**Mutations in a minibinder for a NUDIX domain-containing protein**

Target, NUDIX domain-containing protein from Gammaproteobacteria: MNKACPLVIRKNNEQYEFLAFEHPLAGNQIVKGTIESGESLEAACERELFEESGLVGKVVSDLGCWDAKFEGQVWGFCEIELDSTPAERWEHSCLDDNGHTFRFYWQALDSQLDENWHPLFKGAIEYVKSAITNTGTRLVNSRVL

Starting design, a 63-residue minibinder: GVEDWNDDDAIEFLAEFISKNRRLIEARLEELRANGASPEEIAELLDEYIIELGRRAYRALAR

Structure prediction before any mutation:
């Protein structure tokens, strides 16, 4: 397992949504980053969330891992509980590839992802849906947004 | 060429990148024409631009 994926899920008007962003060159993604040497999955998730989105939160559930079959990557997923309620949309400048600006928004979990999502991330979201359903895991944010 | 892109996945990624980023590529083409670039200059500079942006997009995906 070499990639950390912090998942932020909320309930809005009876619909589950997850935090996504638009990359200016690579399309829509979720937060993901490399787990550093000696770093736990949980710590990497919290760190990458802050670095890529500016949000602060804590891991509350481990959703397992997924072999992306891409560049030797195995992605570990954790559900995050945020310290505070974020805006509906915002931008965050990341130092990745010349400080590209990520445009954050909320994506409906049960929506069909369009062609602005690379198949890699479509596969990741299908894994997440399956992990939530198969574990019977109750989403932390299902109570209140 | 793109050495990091010599497998089938890299070729497919670059083709998809061009399709999805046509507006950026067309804007660069229009800029080169407005600056008086010759057809040969346009071919070379536009290829370099596409490859550079494609590399950035791939790194963003593989991050």
């Amino acid at each position: 397992m070499n990639k950390a994926c912090p998942l932020v899920i909320r309930k809005n008007n009876e619909q589950y949504e997850f935090l996504a962003f638009e990359h200016p060159l690579a399309g829509n993604q979720i937060v993901k980053g490399t787990i550093e040497s000696g770093e736990s999955l949980e710590a990497a998730c919290e760190r990458e969330l802050f670095e890529e989105s500016g949000l602060v939160g804590k891991v509350v559930s481990d959703l397992g891992c997924w072999d992306a079959k891409f560049e030797g990557q195995v992605w570990g997923f954790c559900e995050i509980e945020l310290d505070s309620t974020p805006a509906e949309r915002w931008e965050h400048s990341c130092l990745d590839d010349n400080g590209h600006t990520f445009r954050f928004y909320w994506q409906a979990l049960d929506s069909q992802l369009d062609e602005n999502w690379h198949p890699l991330f479509k596969g990741a979201i299908e894994y997440v849906k399956s992990a939530i359903t198969n574990t019977g895991t109750r989403l932390v944010n299902s109570r209140v947004l | 060429g793109v050495e990091d892109w010599n497998d089938d996945d890299a070729i497919e990624f670059l083709a998809e990148f061009i399709s999805k980023n046509r507006r950026l590529i067309e804007a660069r083409l229009e800029e080169l024409r407005a600056n008086g670039a010759s057809p040969e200059e346009i071919a070379e500079l536009l290829d370099e631009y596409i490859i550079e942006l494609g590399r950035r997009a791939y790194r963003a995906l593989a991050r």

The structures described here, and every statement of which design binds better or worse, were computed; nothing was measured in the laboratory.

1. The mutant carried E16F in helix 1. Its predicted binding was stronger than that of the starting design, so the mutation was kept. E16 had made no lasting contact with the target, whereas F16 lay against target residues A26, N116, W117 and H118. Nearby, the binder's K20 gained a hydrogen bond to target N116, and its N21 gained one to the backbone of target L25. A likely reason is that a large nonpolar ring suits this partly aromatic patch better than a charged side chain.

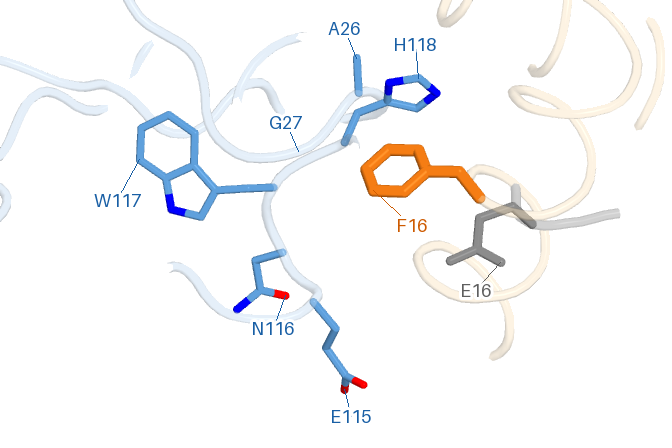
Close-up of E16F, with the old side chain in gray, the new one in orange and target residues including A26, N116, W117 and H118 in blue. Here and below, any dashes link polar atoms that lie close in one sampled model; the text follows the consensus of the predictions, so the two can differ.

2. F17Y was made one position along helix 1. Predicted binding was weaker, and the mutation was dropped. F17 had only grazed target L25, and Y17 had no lasting contact with the target at all. The added hydroxyl makes the ring more polar, which may suit a place beside a leucine less well, but so small a contact explains little of the result.

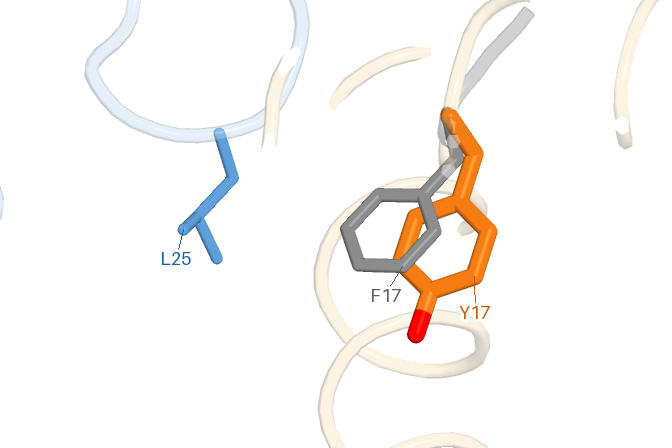
Close-up of F17Y, with target residue L25.

3. Y58D and A62L were combined, both in helix 2. Predicted binding was much weaker, and neither was kept. Y58 had rested against target F70 and E71 and formed a hydrogen bond to E71; D58 held on to neither. L62 still touched F70 and reached E71, but its backbone hydrogen bond went to target K3 instead of Q73. The whole pose shifted, and F16 lost its contact with W117. Aspartate carries the same negative charge as E71, so repulsion is a plausible cause, although the share owed to A62L is unknown.

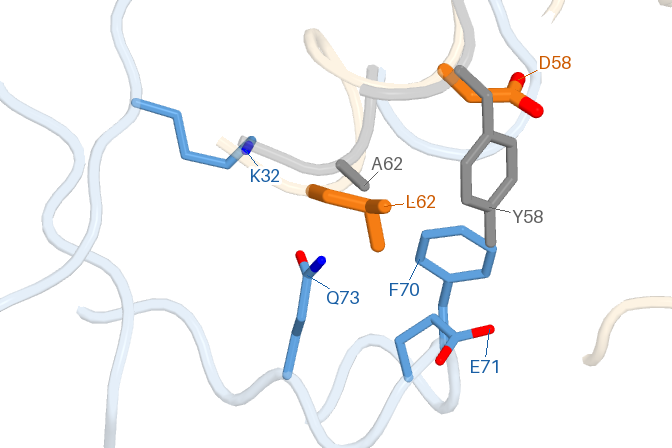
Close-up of Y58D and A62L, with target residues K32, F70, E71 and Q73.

4. E12Q replaced a charged residue of helix 1 with a neutral one. The mutation is predicted to be harmless, with no real change in binding, and the best design so far kept E12. E12 had lain against target H118, while Q12 lay against its neighbor P119. The two side chains are nearly the same size, and E12 had no salt bridge to lose, which probably accounts for the small effect.

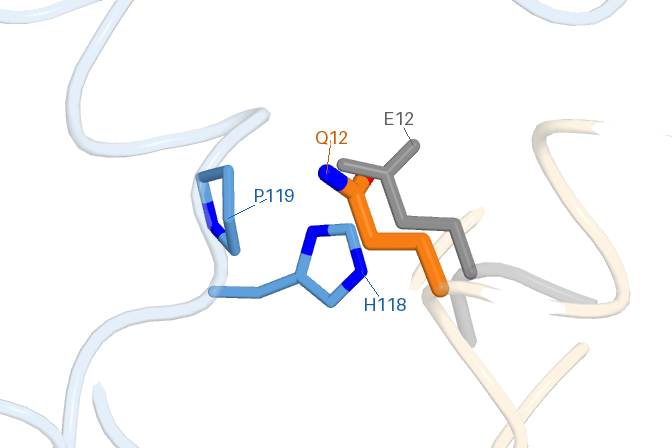
Close-up of E12Q, with target residues H118 and P119.

5. D4A, in the loop at the start of the binder, was paired with L61I in helix 2. Together they are predicted to be harmless, and neither was carried forward. Residue 4 brushed target E71 both before and after. At position 61, the backbone hydrogen bond to target K32 and the contact with H118 survived, while contacts with L120 and F121 gave way to one with A26. Leucine and isoleucine are equally large and equally nonpolar, which may be why the exchange cost so little here.

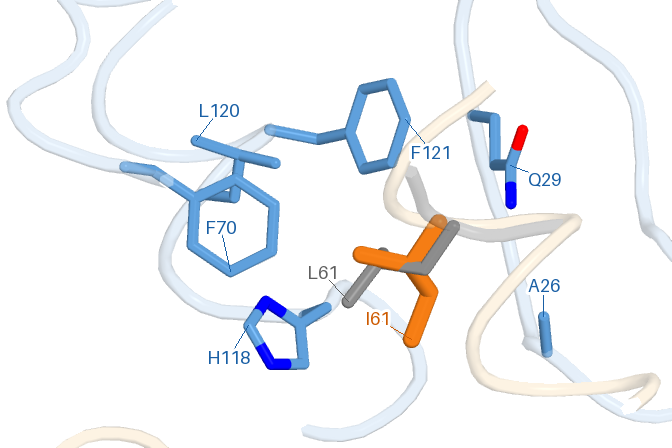
Close-up of L61I, with target residues including A26, H118, L120 and F121.

6. N21D in helix 1 was joined with Y58A in helix 2. Predicted binding was much weaker, and both were rejected. The prediction no longer settled on a reliable pose, so the new contacts cannot be described. At stake were the hydrogen bond from the N21 side chain to the backbone of target L25, and the contacts of Y58 with F70 and E71. Alanine has neither a ring nor a polar group with which to replace tyrosine, but the harm cannot be divided between the two mutations.

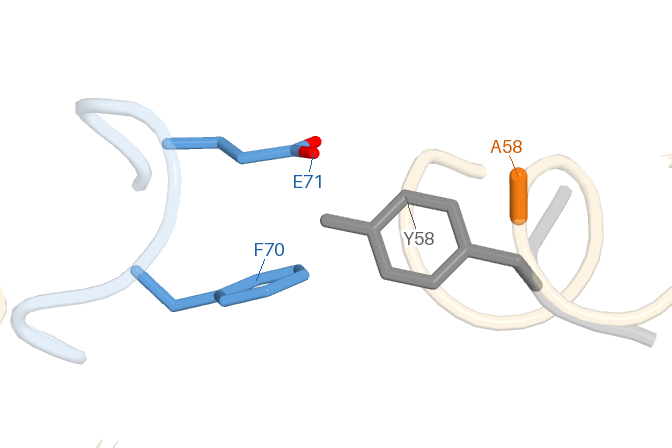
Close-up of Y58A, with target residues F70 and E71.

7. D9R in helix 1 was combined with L61Y in helix 2. Predicted binding was weaker, and the best design so far stood. D9 had touched target F70, although it sat close to the like-charged E71. R9 made only light contact with A68, K69, P119 and L120. Y61 kept the backbone hydrogen bond to K32 and the contact with H118, and it gained A26 and F70 but lost L120 and F121. Placing a positive arginine near the positive K69 may have cost something, though the pair does not show which mutation mattered more.

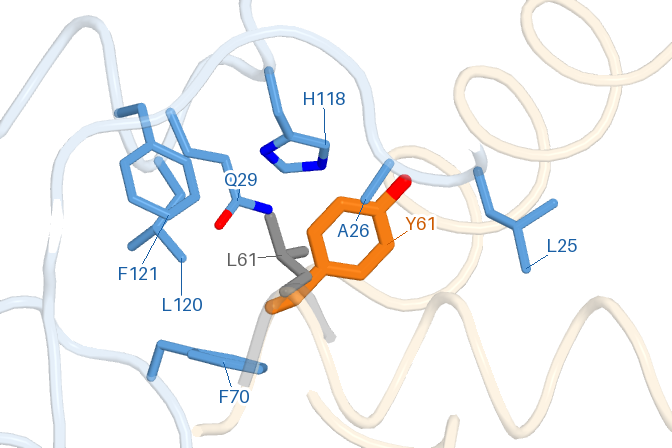
Close-up of L61Y, with target residues including A26, F70, H118, L120 and F121.

8. F16Y and A57V were introduced together, one in each helix. Predicted binding was weaker, so F16 and A57 remained. Y16 formed a hydrogen bond to the backbone of target A26 and still touched A26 and H118, but it left N116 and W117. V57 lay against target L25, as A57 had. Elsewhere, L61 lost L120 and F121, while the binder's R59 gained a salt bridge with target D97. The more polar ring of tyrosine may suit this patch less well than phenylalanine, but A57V could also have contributed.

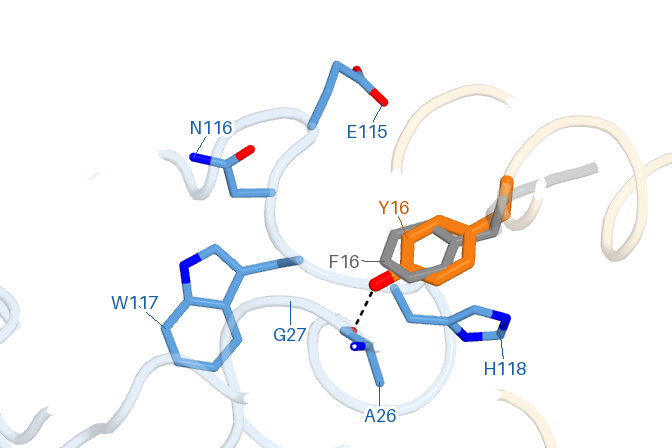
Close-up of F16Y, with target residues including A26, N116, W117 and H118.

9. F17V and Y58K formed the next pair. They are predicted to be harmless together, and neither was adopted. V17 lost the faint contact that F17 had with target L25. K58 gave up the contact of the tyrosine ring with F70 but formed a salt bridge with E71. W5 and F13 of the binder also moved against H118. The attraction between lysine and glutamate probably made up for some of what the ring had supplied.

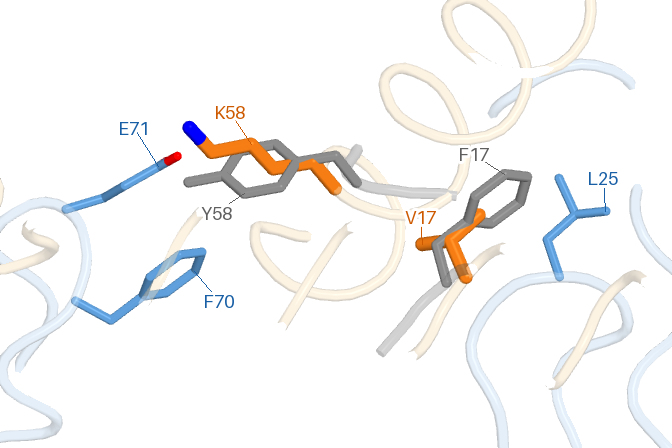
Close-up of F17V and Y58K, with target residues L25, F70 and E71.

10. L61G stripped the side chain from position 61 in helix 2. Predicted binding was much weaker, and L61 was retained. The leucine had rested against target H118, L120 and F121, with its backbone hydrogen-bonded to K32. For the glycine mutant no dependable pose was predicted, so its contacts are unknown. The likely reason is simple: glycine has no nonpolar side chain to fill the space beside those residues.

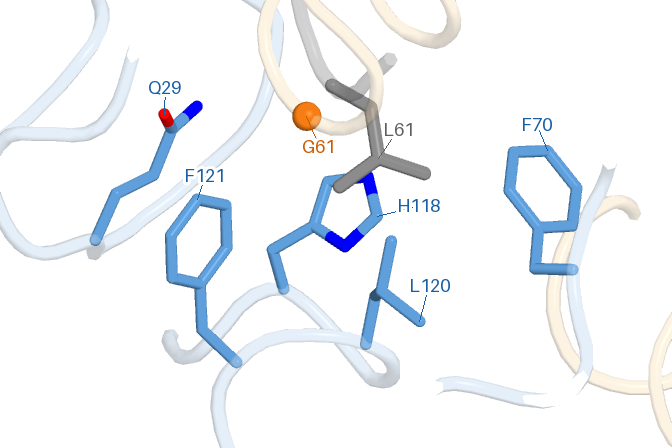
Close-up of L61G, with target residues including H118, L120 and F121.

11. F16H was paired with R56F in helix 2. Predicted binding was much weaker, and both were discarded. H16 made a hydrogen bond to the backbone of target E115 and kept H118, but it lost A26, N116 and W117. F56 left target L25 for N98 and H100. The binder's K20 gained a salt bridge with target E22, which did not rescue the design. Histidine is smaller and more polar than phenylalanine, a probable handicap at position 16, but the part played by R56F remains open.

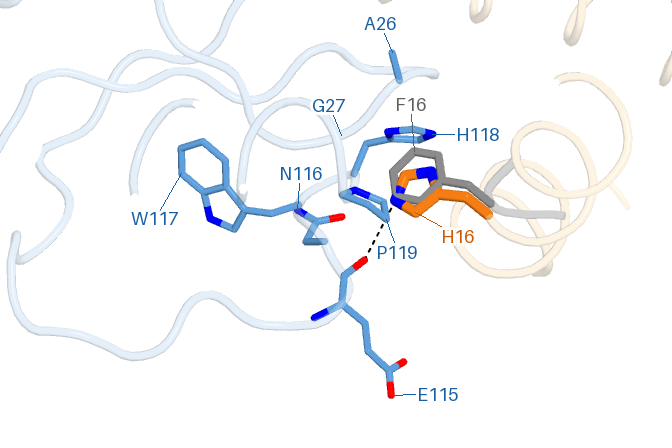
Close-up of F16H, with target residues including A26, E115, N116, W117 and H118.

12. D9V was tested alone. Predicted binding was weaker, and D9 stayed. The aspartate had touched target F70 while sitting near E71, which is also negative, so removing its charge might have been expected to help. Instead V9 made no lasting contact, and the backbone hydrogen bond from the binder's L61 to K32 disappeared. Losing these contacts may have outweighed any relief from repulsion.

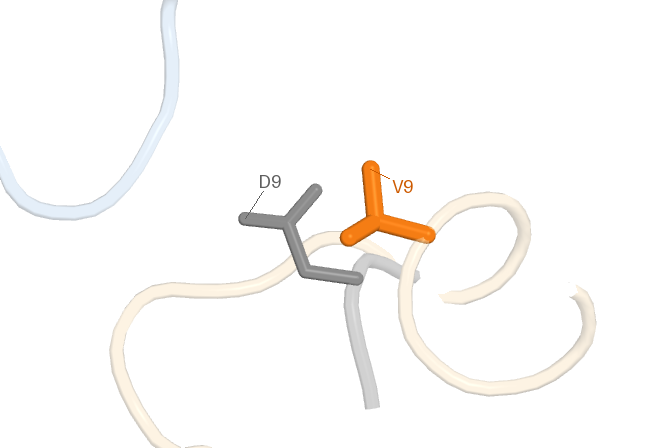
Close-up of D9V, with the old binder laid onto the new pose and no target residue near enough to be drawn.

13. N6Y, in the first loop, accompanied D9V. Predicted binding was again weaker, and neither mutation was kept. N6 had only skimmed target E71, and Y6 found no lasting contact despite its larger ring. V9 likewise held nothing on the target. The outcome matches that of D9V alone, so the loss of D9's contact with F70 may be the common cause; what N6Y does by itself is not shown.

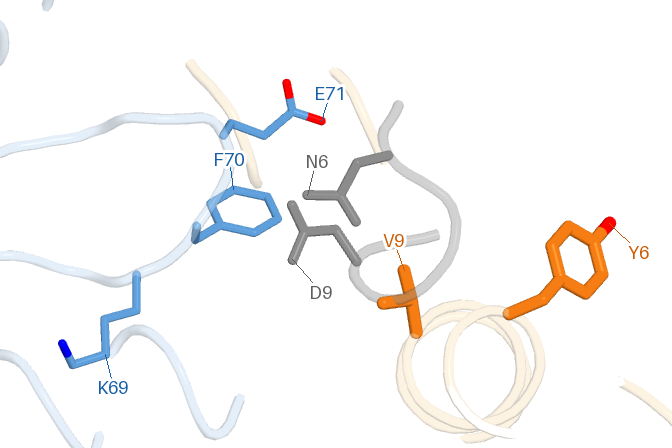
Close-up of N6Y and D9V, with target residues K69, F70 and E71.

14. F17W in helix 1 was combined with R63I at the binder's last residue. Predicted binding was much weaker, and both positions were left as they were. R63 had formed a salt bridge with target E52 and a backbone hydrogen bond to K3, whereas F17 had hardly met the target. The mutant gave no trustworthy pose. Isoleucine has no charge with which to pair with E52, a likely part of the problem, though F17W may share the blame.

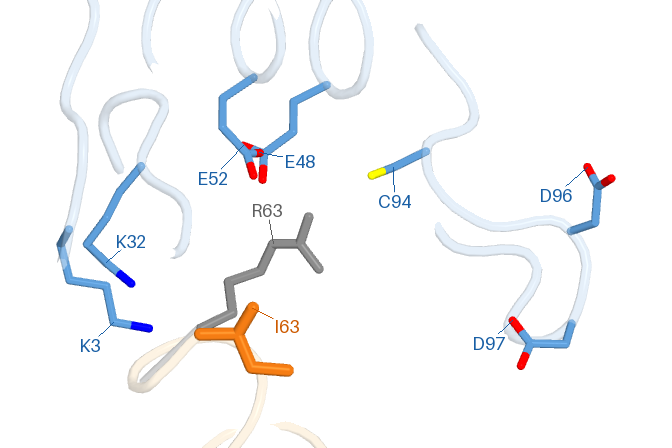
Close-up of R63I, with target residues including K3, K32 and E52.

15. F16L and N21M were both placed in helix 1. Predicted binding was much weaker, and neither was carried forward. L16 kept N116 and H118 but lost A26 and W117. M21 had no lasting contact, so the side-chain hydrogen bond to the backbone of target L25 was gone. New contacts from D4, W5 and F13 of the binder did not make up the difference. Leucine lacks an aromatic ring and methionine is a poor hydrogen-bonding partner, but the pair does not tell which loss weighed more.

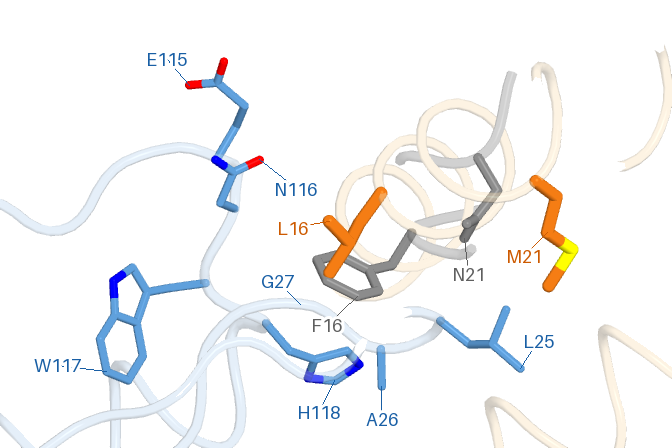
Close-up of F16L and N21M, with target residues including L25, A26, N116, W117 and H118.

16. I18L and K20I were also introduced together in helix 1. Predicted binding was stronger, and both joined E16F in the best design so far. Residue 18 had no lasting contact before or after. K20 had met N116 through a hydrogen bond; I20 gave that up and lay against L25, G27 and N116. W5 also came to rest on F70. A nonpolar side chain beside target L25 is a reasonable explanation, although I18L was not tested separately.

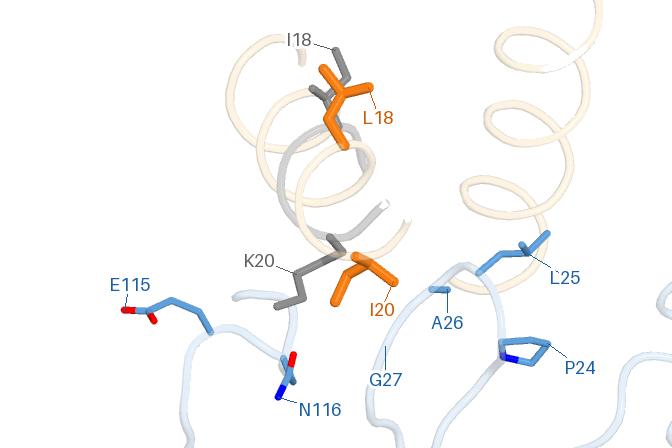
Close-up of I18L and K20I, with target residues including L25, G27 and N116.

17. R56Q and A57V were neighboring changes in helix 2. Predicted binding was stronger, and both were kept. R56 had touched only target L25; Q56 touched L25 and N98 and formed a hydrogen bond to H100. V57 stayed against L25. W5 exchanged its contact with F70 for a hydrogen bond to E71, and F16 let go of N116 and W117. The neutral, polar glutamine probably suits N98 and H100, but the gain belongs to the pair, and A57V had earlier been part of a weaker one.

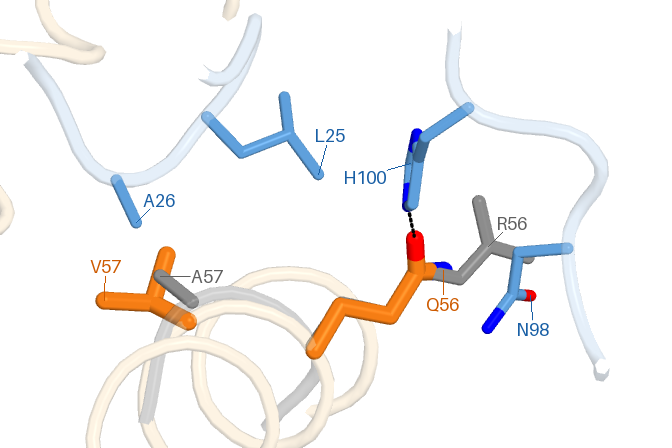
Close-up of R56Q and A57V, with target residues L25, A26, N98 and H100.

18. N21M was made alone in this new background. Predicted binding was much weaker, and N21 was retained. The asparagine had touched target L25 and held its backbone through a side-chain hydrogen bond; M21 did neither. The binder's start shifted too: G1 and W5 lost their hydrogen bonds to E71, W5 moved to K69 and F70, and F16 lost A26. With no other mutation present, the harm can be assigned to N21M, probably through the loss of that polar contact.

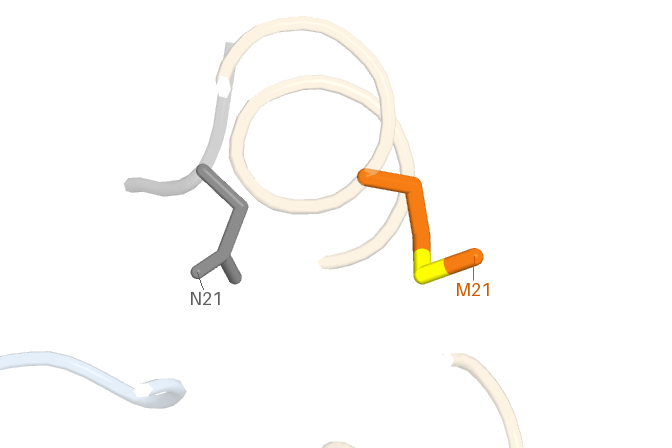
Close-up of N21M, with the old binder laid onto the new pose and no target residue near enough to be drawn.

19. L61I was likewise made alone. Predicted binding was weaker, and L61 stayed. I61 preserved the backbone hydrogen bond to K32 and the contact with H118, and even added A26 and F70. Meanwhile I20 lost L25 and Q56 lost N98. The contacts therefore explain the result only in part; the branched shape of isoleucine may fit less well here. The same mutation had been harmless alongside D4A in an earlier background.

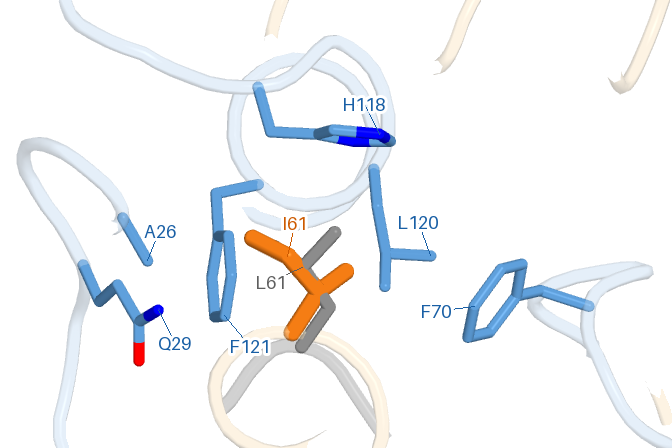
Close-up of L61I, with target residues including A26, F70, H118, L120 and F121.

The best design overall was therefore the one reached with R56Q and A57V, carrying E16F, I18L, K20I, R56Q and A57V. Its predicted binding was far stronger than that of the starting design.

Final design: GVEDWNDDDAIEFLAFFLSINRRLIEARLEELRANGASPEEIAELLDEYIIELGRQVYRALAR

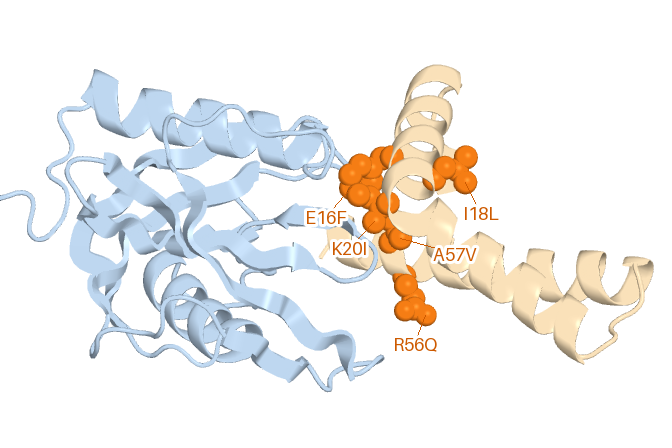
The whole final complex, with the target in pale blue, the binder in pale orange and the side chains that differ from the start as orange spheres.

**What this target wants from a binder**

The predictions favor a binder whose two helices close around target L25. In helix 1, position 16 calls for phenylalanine against A26 and H118. Glutamate was weaker there, and so were the designs with tyrosine, histidine or leucine, although each of those three came with a second mutation. Position 20 appears to favor a nonpolar side chain near L25. Position 21 needs asparagine, whose side chain holds the backbone of L25; methionine alone was much weaker.

In helix 2, glutamine at position 56, with valine at 57, is favored beside L25, N98 and H100, though the two were never separated. Position 61 wants leucine: glycine was much weaker, and isoleucine ranged from harmless to harmful depending on its background. Near E71, position 58 suits tyrosine and perhaps lysine, while the designs with aspartate or alanine fared badly in company with other mutations. At the end of the chain, R63 is best kept for its salt bridge with E52, a cautious reading because its only replacement was paired.

Position 9 carries a warning. Aspartate sits near the like-charged E71, yet every design that replaced it was predicted to bind less well, so an apparent charge clash is not reason enough for a change. Position 17 touches the target little, but tyrosine was still harmful there. E12 appears more tolerant. Above all, the predictions advise against giving up the hydrogen bond to L25 or the nonpolar contacts of positions 16 and 61 in exchange for new contacts elsewhere.